The surface covered by the binder was a patch of strands and adjoining loops on a lipoyl-binding domain-containing protein from Lentilactobacillus. It offered several glutamates, a threonine, a phenylalanine and a valine, along with a short loop in which a lysine sat between two alanines.

Target sequence: MADKADDSKYLWEEKTSEGHTRIGLNDLARGEIGQVTFAEFPEKMTELSAGDPMLSFEGAKAVTEIHSPMSGKVAKVNSDLIEHPELLNEDNRDKTWIVELF

The starting design was a helical minibinder of 75 residues: SREEAVKRLKKIRRVFIRAVLAALPDTPEGEDFVVASAKELQEIIRETPDPAEALRAIERAMERIREGVRRIANQ

Backbone model:
């Protein structure tokens, strides 16, 4: 892989009270994918490097993969996205987050 | 294993939905059809415990979906 994906323009970042970095989809990403119908995390995602895939999803307008904007260890993922991928379409960071890194 | 079979079914669905998306016009009707098709296949996988039965149900649904794609694409 000669170049790593840079999806930072599609993502928001937020510090949590525990000092973790929470990362999620912004409005630009939602506009390009449309209504989300499926989401899946890579297997055994315990640590990410910048450019690593962190979520695959399907929408009405596209099927794509989103990549981490930074390196870090995975504290937790938003596992609700597996059963409720439509949460990614909401305008609410408590629902549209993907991963927390530390 | 059952988990491995479910993973294969999900891959079949993902590949098929990508093809459906590529075949449909970029219109509200096309977008609605992609969403409905994806949800139908996901529901079959979720609600059919036996992977062999799920596969047969998915194959039948995919045939109906292909017919719908042709109808919409010919408008």
């Amino acid at each position: 892989m000669a170049d790593k994906a840079d999806d930072s323009k599609y993502l928001w970042e937020e510090k949590t009270s525990e000092g973790h970095t929470r990362i999620g989809l912004n409005d630009l990403a939602r506009g390009e994918i449309g209504q989300v119908t499926f989401a899946e995390f890579p297997e055994k995602m315990t640590e990410l490097s910048a450019g690593d895939p962190m979520l695959s999803f399907e929408g009405a307008k596209a099927v794509t993969e989103i990549h981490s904007p930074m390196s870090g260890k995975v504290a937790k993922v938003n596992s609700d996205l597996i059963e409720h991928p439509e949460l990614l379409n909401e305008d609410n960071r408590d629902k549209t987050w993907i991963v927390e890194l530390f | 294993s059952r988990e491995e079979a479910v993973k294969r079914l999900k891959k079949i669905r993902r590949v098929f939905i990508r093809a459906v998306l590529a075949a449909l016009p970029d219109t509200p009707e096309g977008e609605d059809f992609v969403v409905a098709s994806a949800k139908e296949l996901q529901e079959i996988i979720r609600e059919t415990p036996d992977p062999a039965e799920a596969l047969r149900a998915i194959e039948r649904a995919m045939e109906r979906i292909r017919e719908g794609v042709r109808r919409i694409a010919n408008q």

All structures and binding outcomes described here came from computation, and none was measured. Each round made one swap in the reference, meaning the best design up to that point.

Round 1 tried E31R in binder helix 2, where the glutamate had rested against target A60 and K61. Compared with the reference, the binder carrying E31R showed a loss of predicted affinity. It could not be placed on the target with confidence, so its contacts were unknown, but a positive charge beside target K61 was plausibly repelled.

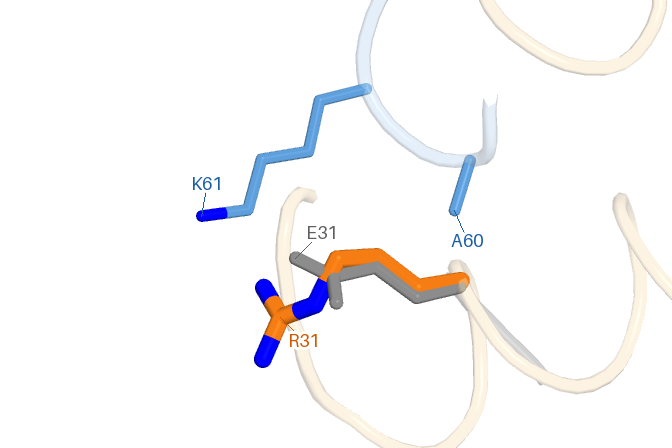
E31R is shown laid onto the earlier design's pose, with the old side chain gray, the new one orange and target A60 and K61 blue. The close-ups each come from a single predicted structure, whose polar contacts are dashed; the text counts only contacts that most of the models share.

Round 2 made R13I in helix 1, replacing an arginine that touched target F38 and formed a salt bridge with target E58. The consequence was that modelled binding held, and the swap was not kept. Isoleucine still touched F38, while binder R14 took over the bridge to E58, which may have made up for the missing charge.

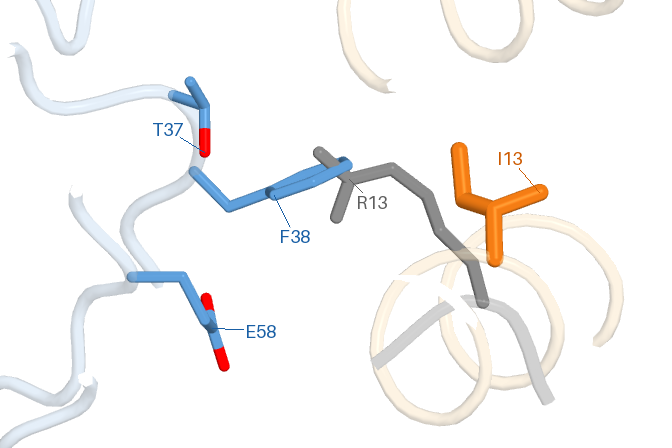
R13I is shown with target T37, F38 and E58.

Round 3 brought L21I to helix 1, where leucine had lain against K61 and A62 of the target loop. In this variant the predicted interaction was greatly strengthened, and it became the reference. Isoleucine also reached target A60, and binder R14, I17 and R18 made new contacts with target V63, although the bridges from binder R14 and R46 to target E40 and E83 were lost. Branching closer to the backbone may have seated the helix better in this design.

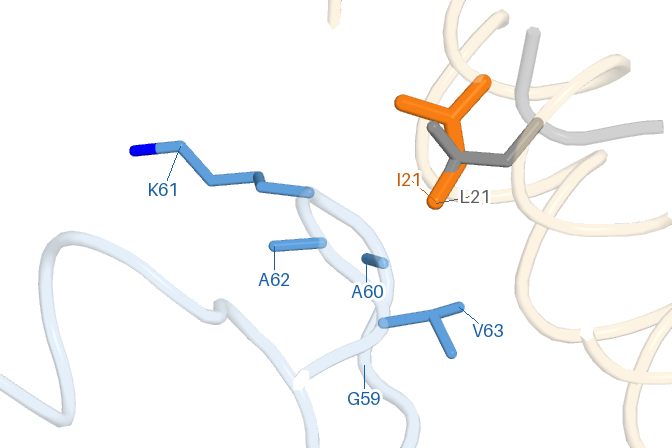
L21I is shown with the target stretch from G59 to V63.

Round 4 tested Q42S in helix 2. The glutamine had hydrogen-bonded to target T37 and E58 and packed against T37 and F38. Relative to the reference, the binder carrying Q42S showed a large loss of computed affinity. Serine made no lasting contact with the target, probably because it was too short to carry its polar group across to the strands.

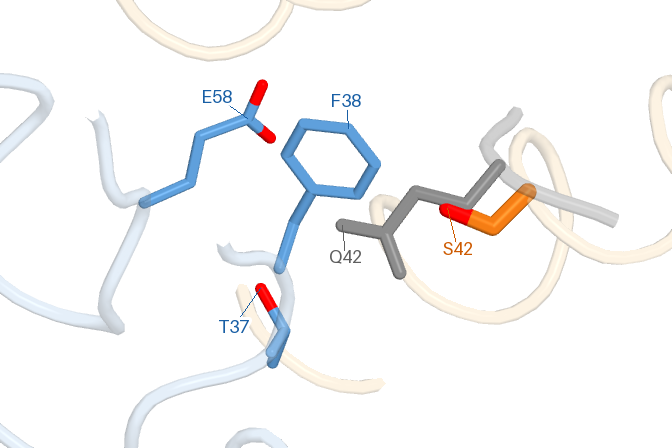
Q42S is shown with target T37, F38 and E58.

Round 5 introduced E3F in helix 1, at a glutamate with no persistent target contact. With this swap, predicted binding worsened sharply. Phenylalanine only grazed target E43, and binder Q42 lost its hold on target T37. The local contacts did not explain so large an effect.

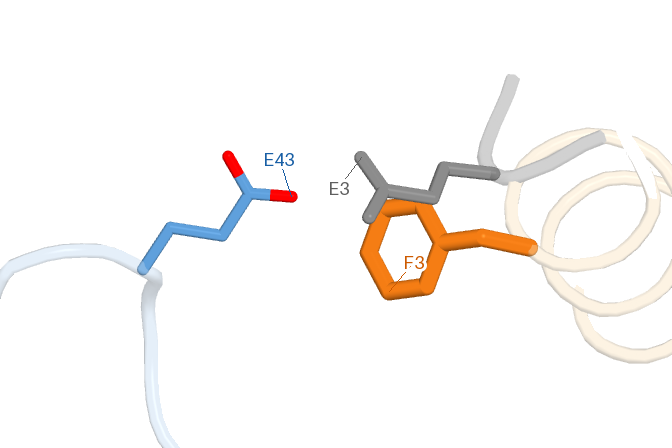
E3F is shown with target E43.

Round 6 made K7R in helix 1, where lysine had formed a salt bridge with target E43. In the K7R variant the modelled interaction was preserved, and the reference stayed as it was. Arginine made the same bridge, suggesting that either positive side chain could serve.

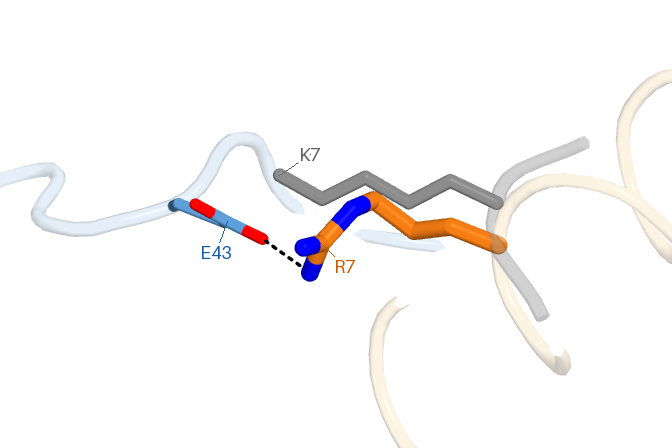
K7R is shown with target E43.

Round 7 tried I21V, changing the isoleucine that lay against target A60, K61 and A62. Compared with the reference, this binder showed a large drop in predicted affinity. Valine retained only K61, and contacts from binder I17, K39 and Q42 were also lost. Valine shares isoleucine's branching but is a carbon shorter, so reach appeared to matter.

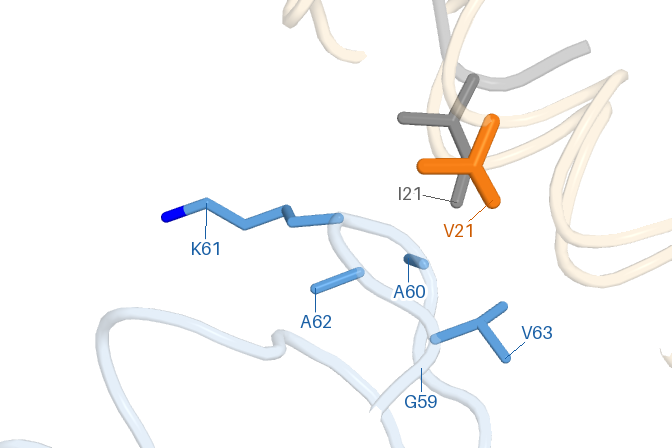
I21V is shown with target residues G59 through V63.

Round 8 placed K39Q in helix 2, where lysine had leaned on target T37. The result was much poorer computed binding. Glutamine merely brushed target Q35, and binder Q42 let go of target T37. The long lysine side chain may have helped position the helix over that threonine, and its charge may have suited the acidic target.

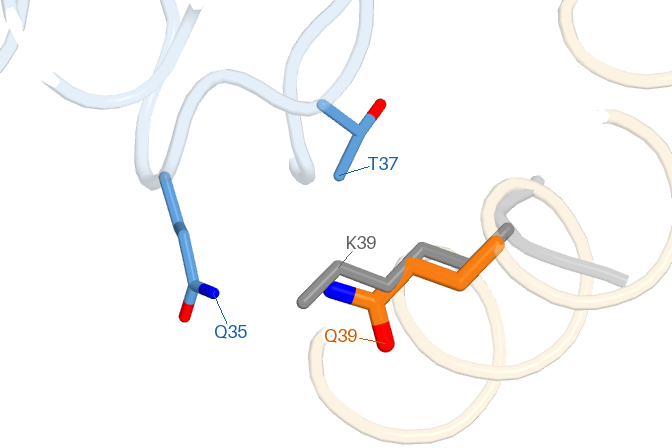
K39Q is shown with target Q35 and T37.

Round 9 made A38E in helix 2, at an alanine that scarcely reached target T37 and E58. In the A38E variant the predicted interaction was strengthened, and this design, which also carried L21I, became the reference. Glutamate hydrogen-bonded to target T37 and the backbone of G59, and packed against E58 and G59. Adding an acid near another acid can be costly, but filling the space and accepting hydrogen bonds apparently outweighed any repulsion.

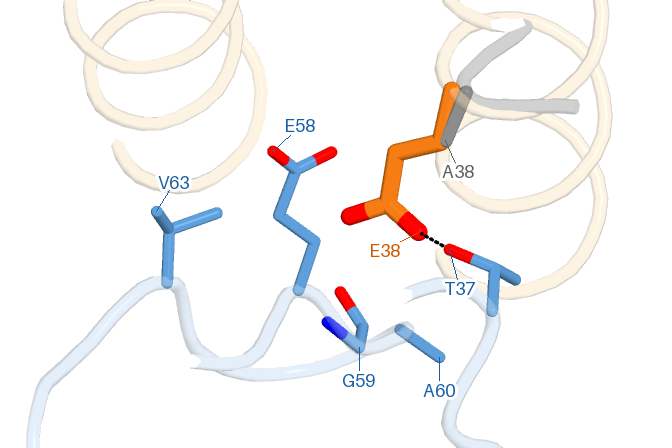
A38E is shown with target T37, E58, G59, A60 and V63.

Round 10 tested E38R, replacing the glutamate bonded to target T37 and G59. Against the reference, the binder carrying E38R showed a large loss of expected affinity. No reliable arrangement of the complex emerged. Arginine is bulkier and donates hydrogen bonds where glutamate accepts them, so it probably fitted this site poorly despite the nearby target E58.

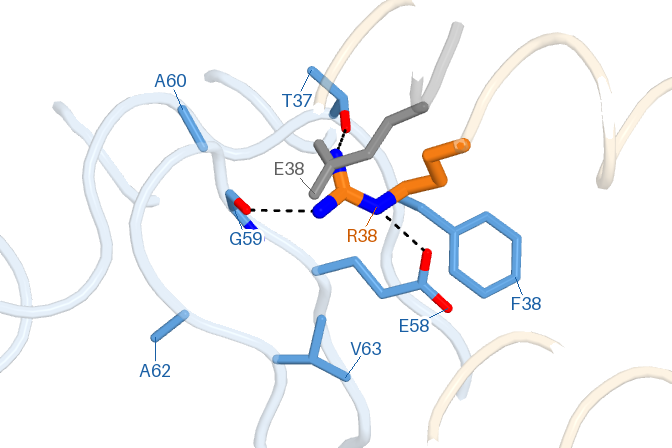
E38R is shown among target residues including T37, E58 and G59.

Round 11 introduced R18N in helix 1, where arginine had packed against target V63 and hydrogen-bonded to its backbone. With this swap, predicted binding held, and the reference was unchanged. Asparagine hardly reached V63, which suggested that the arginine's contacts, however convincing they looked, added little overall.

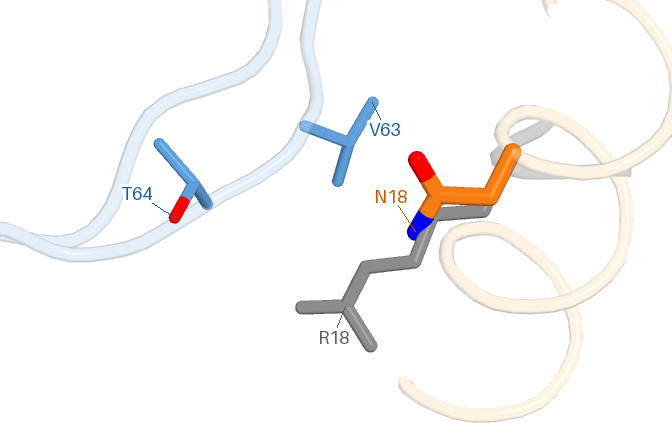
R18N is shown with target V63 and T64.

Round 12 made D26Y in a binder loop, where aspartate had only skimmed target K61. In this variant the computed interaction was preserved, and the swap was not carried forward. Tyrosine found no stable partner, as might be expected beyond the edge of the interface.

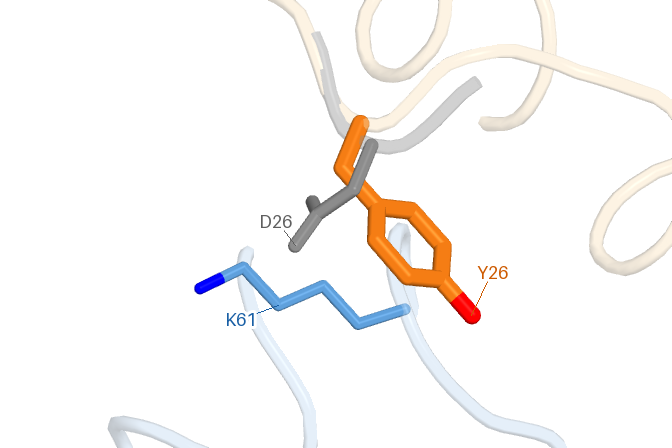
D26Y is shown with target K61.

Round 13 tried R13Y, at an arginine that now both packed against target E58 and formed a salt bridge with it. Compared with the reference, the binder carrying R13Y showed a steep fall in predicted affinity. Its position on the target was too uncertain for contacts to be read. Losing the bridge may have hurt, but R13I had been tolerated in the starting design, so ring bulk or the changed surroundings probably contributed.

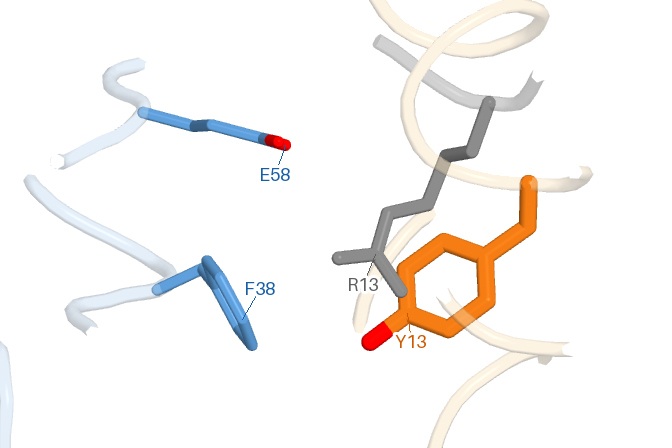
R13Y is shown with target F38 and E58.

Round 14 tested Q42N, at the glutamine that engaged target T37, F38 and E58. The consequence was weaker modelled binding. Asparagine still touched F38 but made no hydrogen bonds to T37 or E58, and binder E38 lost its bond to the target G59 backbone. The same amide on a shorter side chain seemed unable to span the gap.

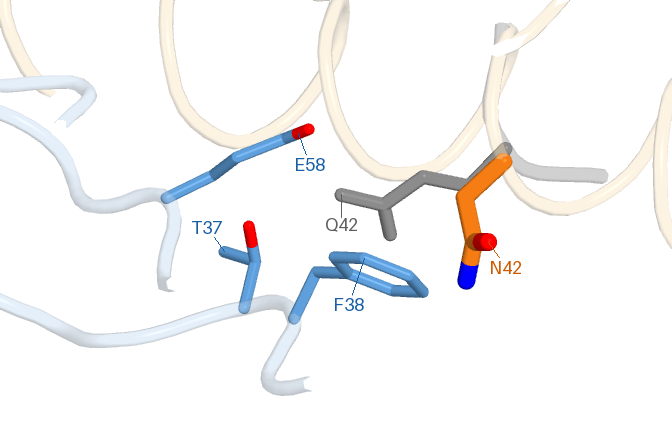
Q42N is shown with target T37, F38 and E58.

Round 15 made R13M, replacing the arginine paired with target E58. In the R13M variant the predicted interaction was greatly weakened. Methionine had no steady partner, binder R14 left target E58, and binder E38 and Q42 lost part of their grip. Unlike in round 2, no neighbour took over the salt bridge, which may explain the different outcomes.

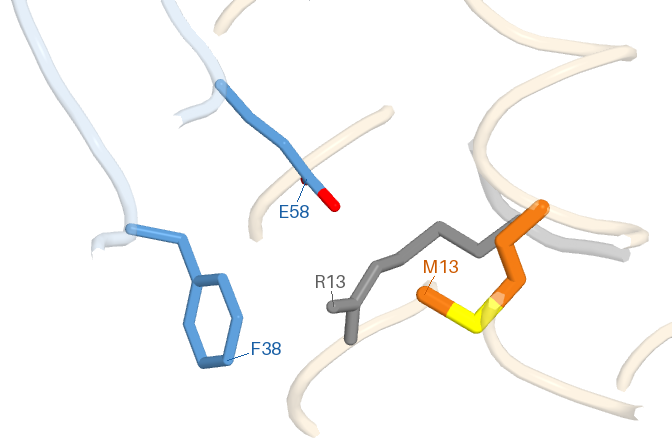
R13M is shown with target F38 and E58.

Round 16 tried I21L, restoring the original residue where isoleucine now touched target K61 and A62. Relative to the reference, this binder showed essentially no change in predicted affinity, and isoleucine stayed. Leucine made the same loop contacts, though binder R14 no longer packed against target E58. The advantage seen in round 3 thus seemed to depend on context, perhaps because binder E38 now helped secure the same loop.

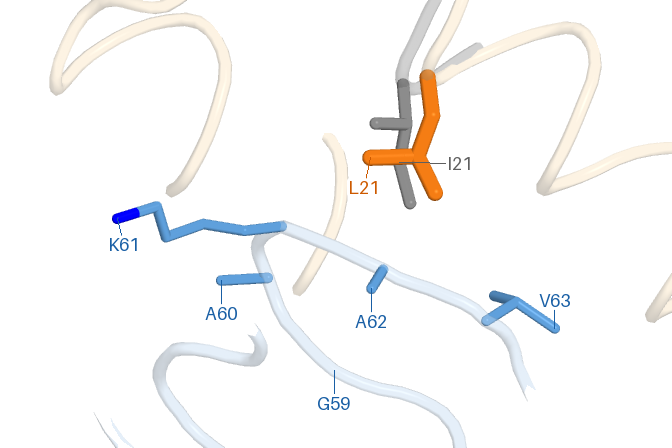
I21L is shown with target residues G59 through V63.

Round 17 introduced K10R in helix 1, where lysine had formed a salt bridge with target E40. With this swap, computed binding held, and the reference kept its lysine. Arginine maintained the bridge and touched target F38, while binder R14 also paired with E40. These extra contacts apparently brought no net benefit.

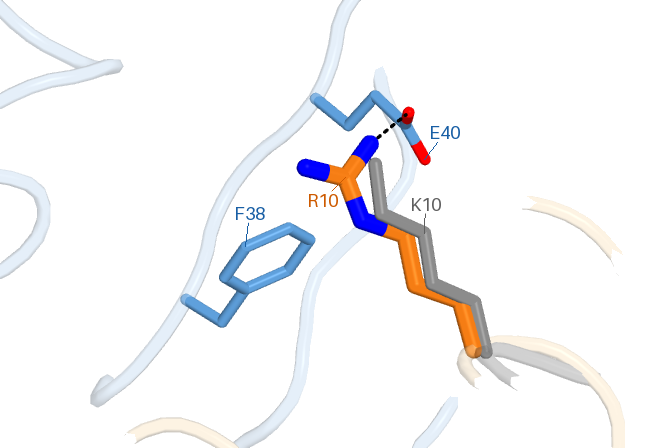
K10R is shown with target F38 and E40.

Round 18 made Q42T, replacing the glutamine that hydrogen-bonded to target T37 and E58 and lay against F38. In this variant the modelled interaction was severely weakened. Threonine made no sustained contact, and binder E38 lost its bond to the target G59 backbone. As with serine and asparagine, polarity seemed insufficient without glutamine's length.

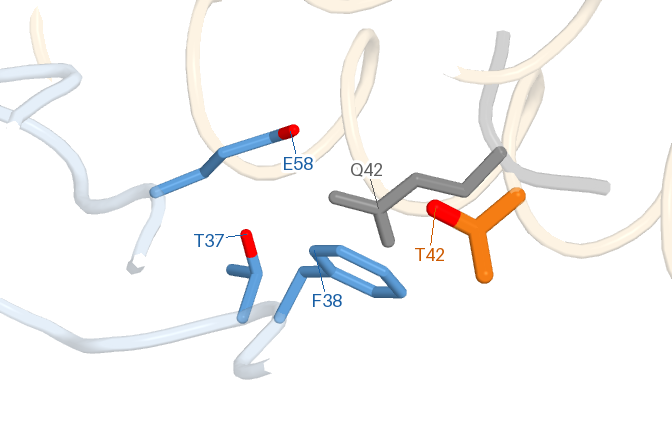
Q42T is shown with target T37, F38 and E58.

The best design overall carried L21I and A38E. It was predicted to bind far better than the starting design, and its interface was modelled with confidence.

Final sequence: SREEAVKRLKKIRRVFIRAVIAALPDTPEGEDFVVASEKELQEIIRETPDPAEALRAIERAMERIREGVRRIANQ

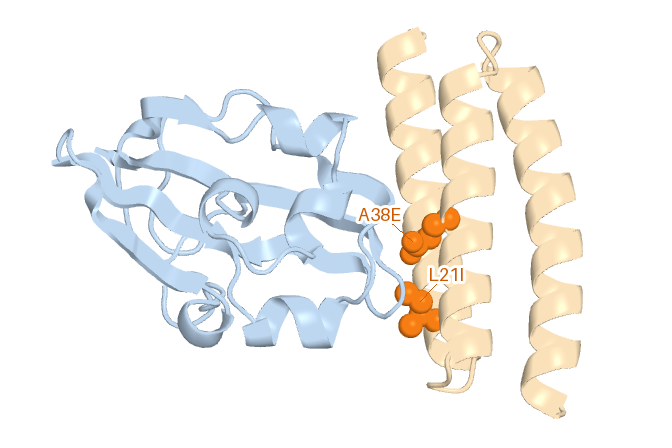
The whole final complex is shown with the target pale blue, the binder pale orange and the side chains changed by L21I and A38E as orange spheres.

Taken together, the predictions favored a binder whose helix 2 made well-fitted polar contacts around target T37, E58 and G59. That meant glutamate at binder position 38, lysine at 39 and glutamine at 42, with glutamate at 31 beside target K61. On helix 1, they favored arginine at 13 to pair with target E58 and a hydrophobic side chain at 21 long enough to cover target K61 and A62. Isoleucine served there, as did leucine once binder E38 was present. Either lysine or arginine suited binder positions 7 and 10, opposite target E43 and E40, while positions 18 and 26 tolerated the swaps tried.

The changes to avoid in the binder, according to the predictions, were shorter side chains at 21 or 42, arginine at 31 or 38, glutamine at 39, tyrosine or methionine at 13, and phenylalanine at 3.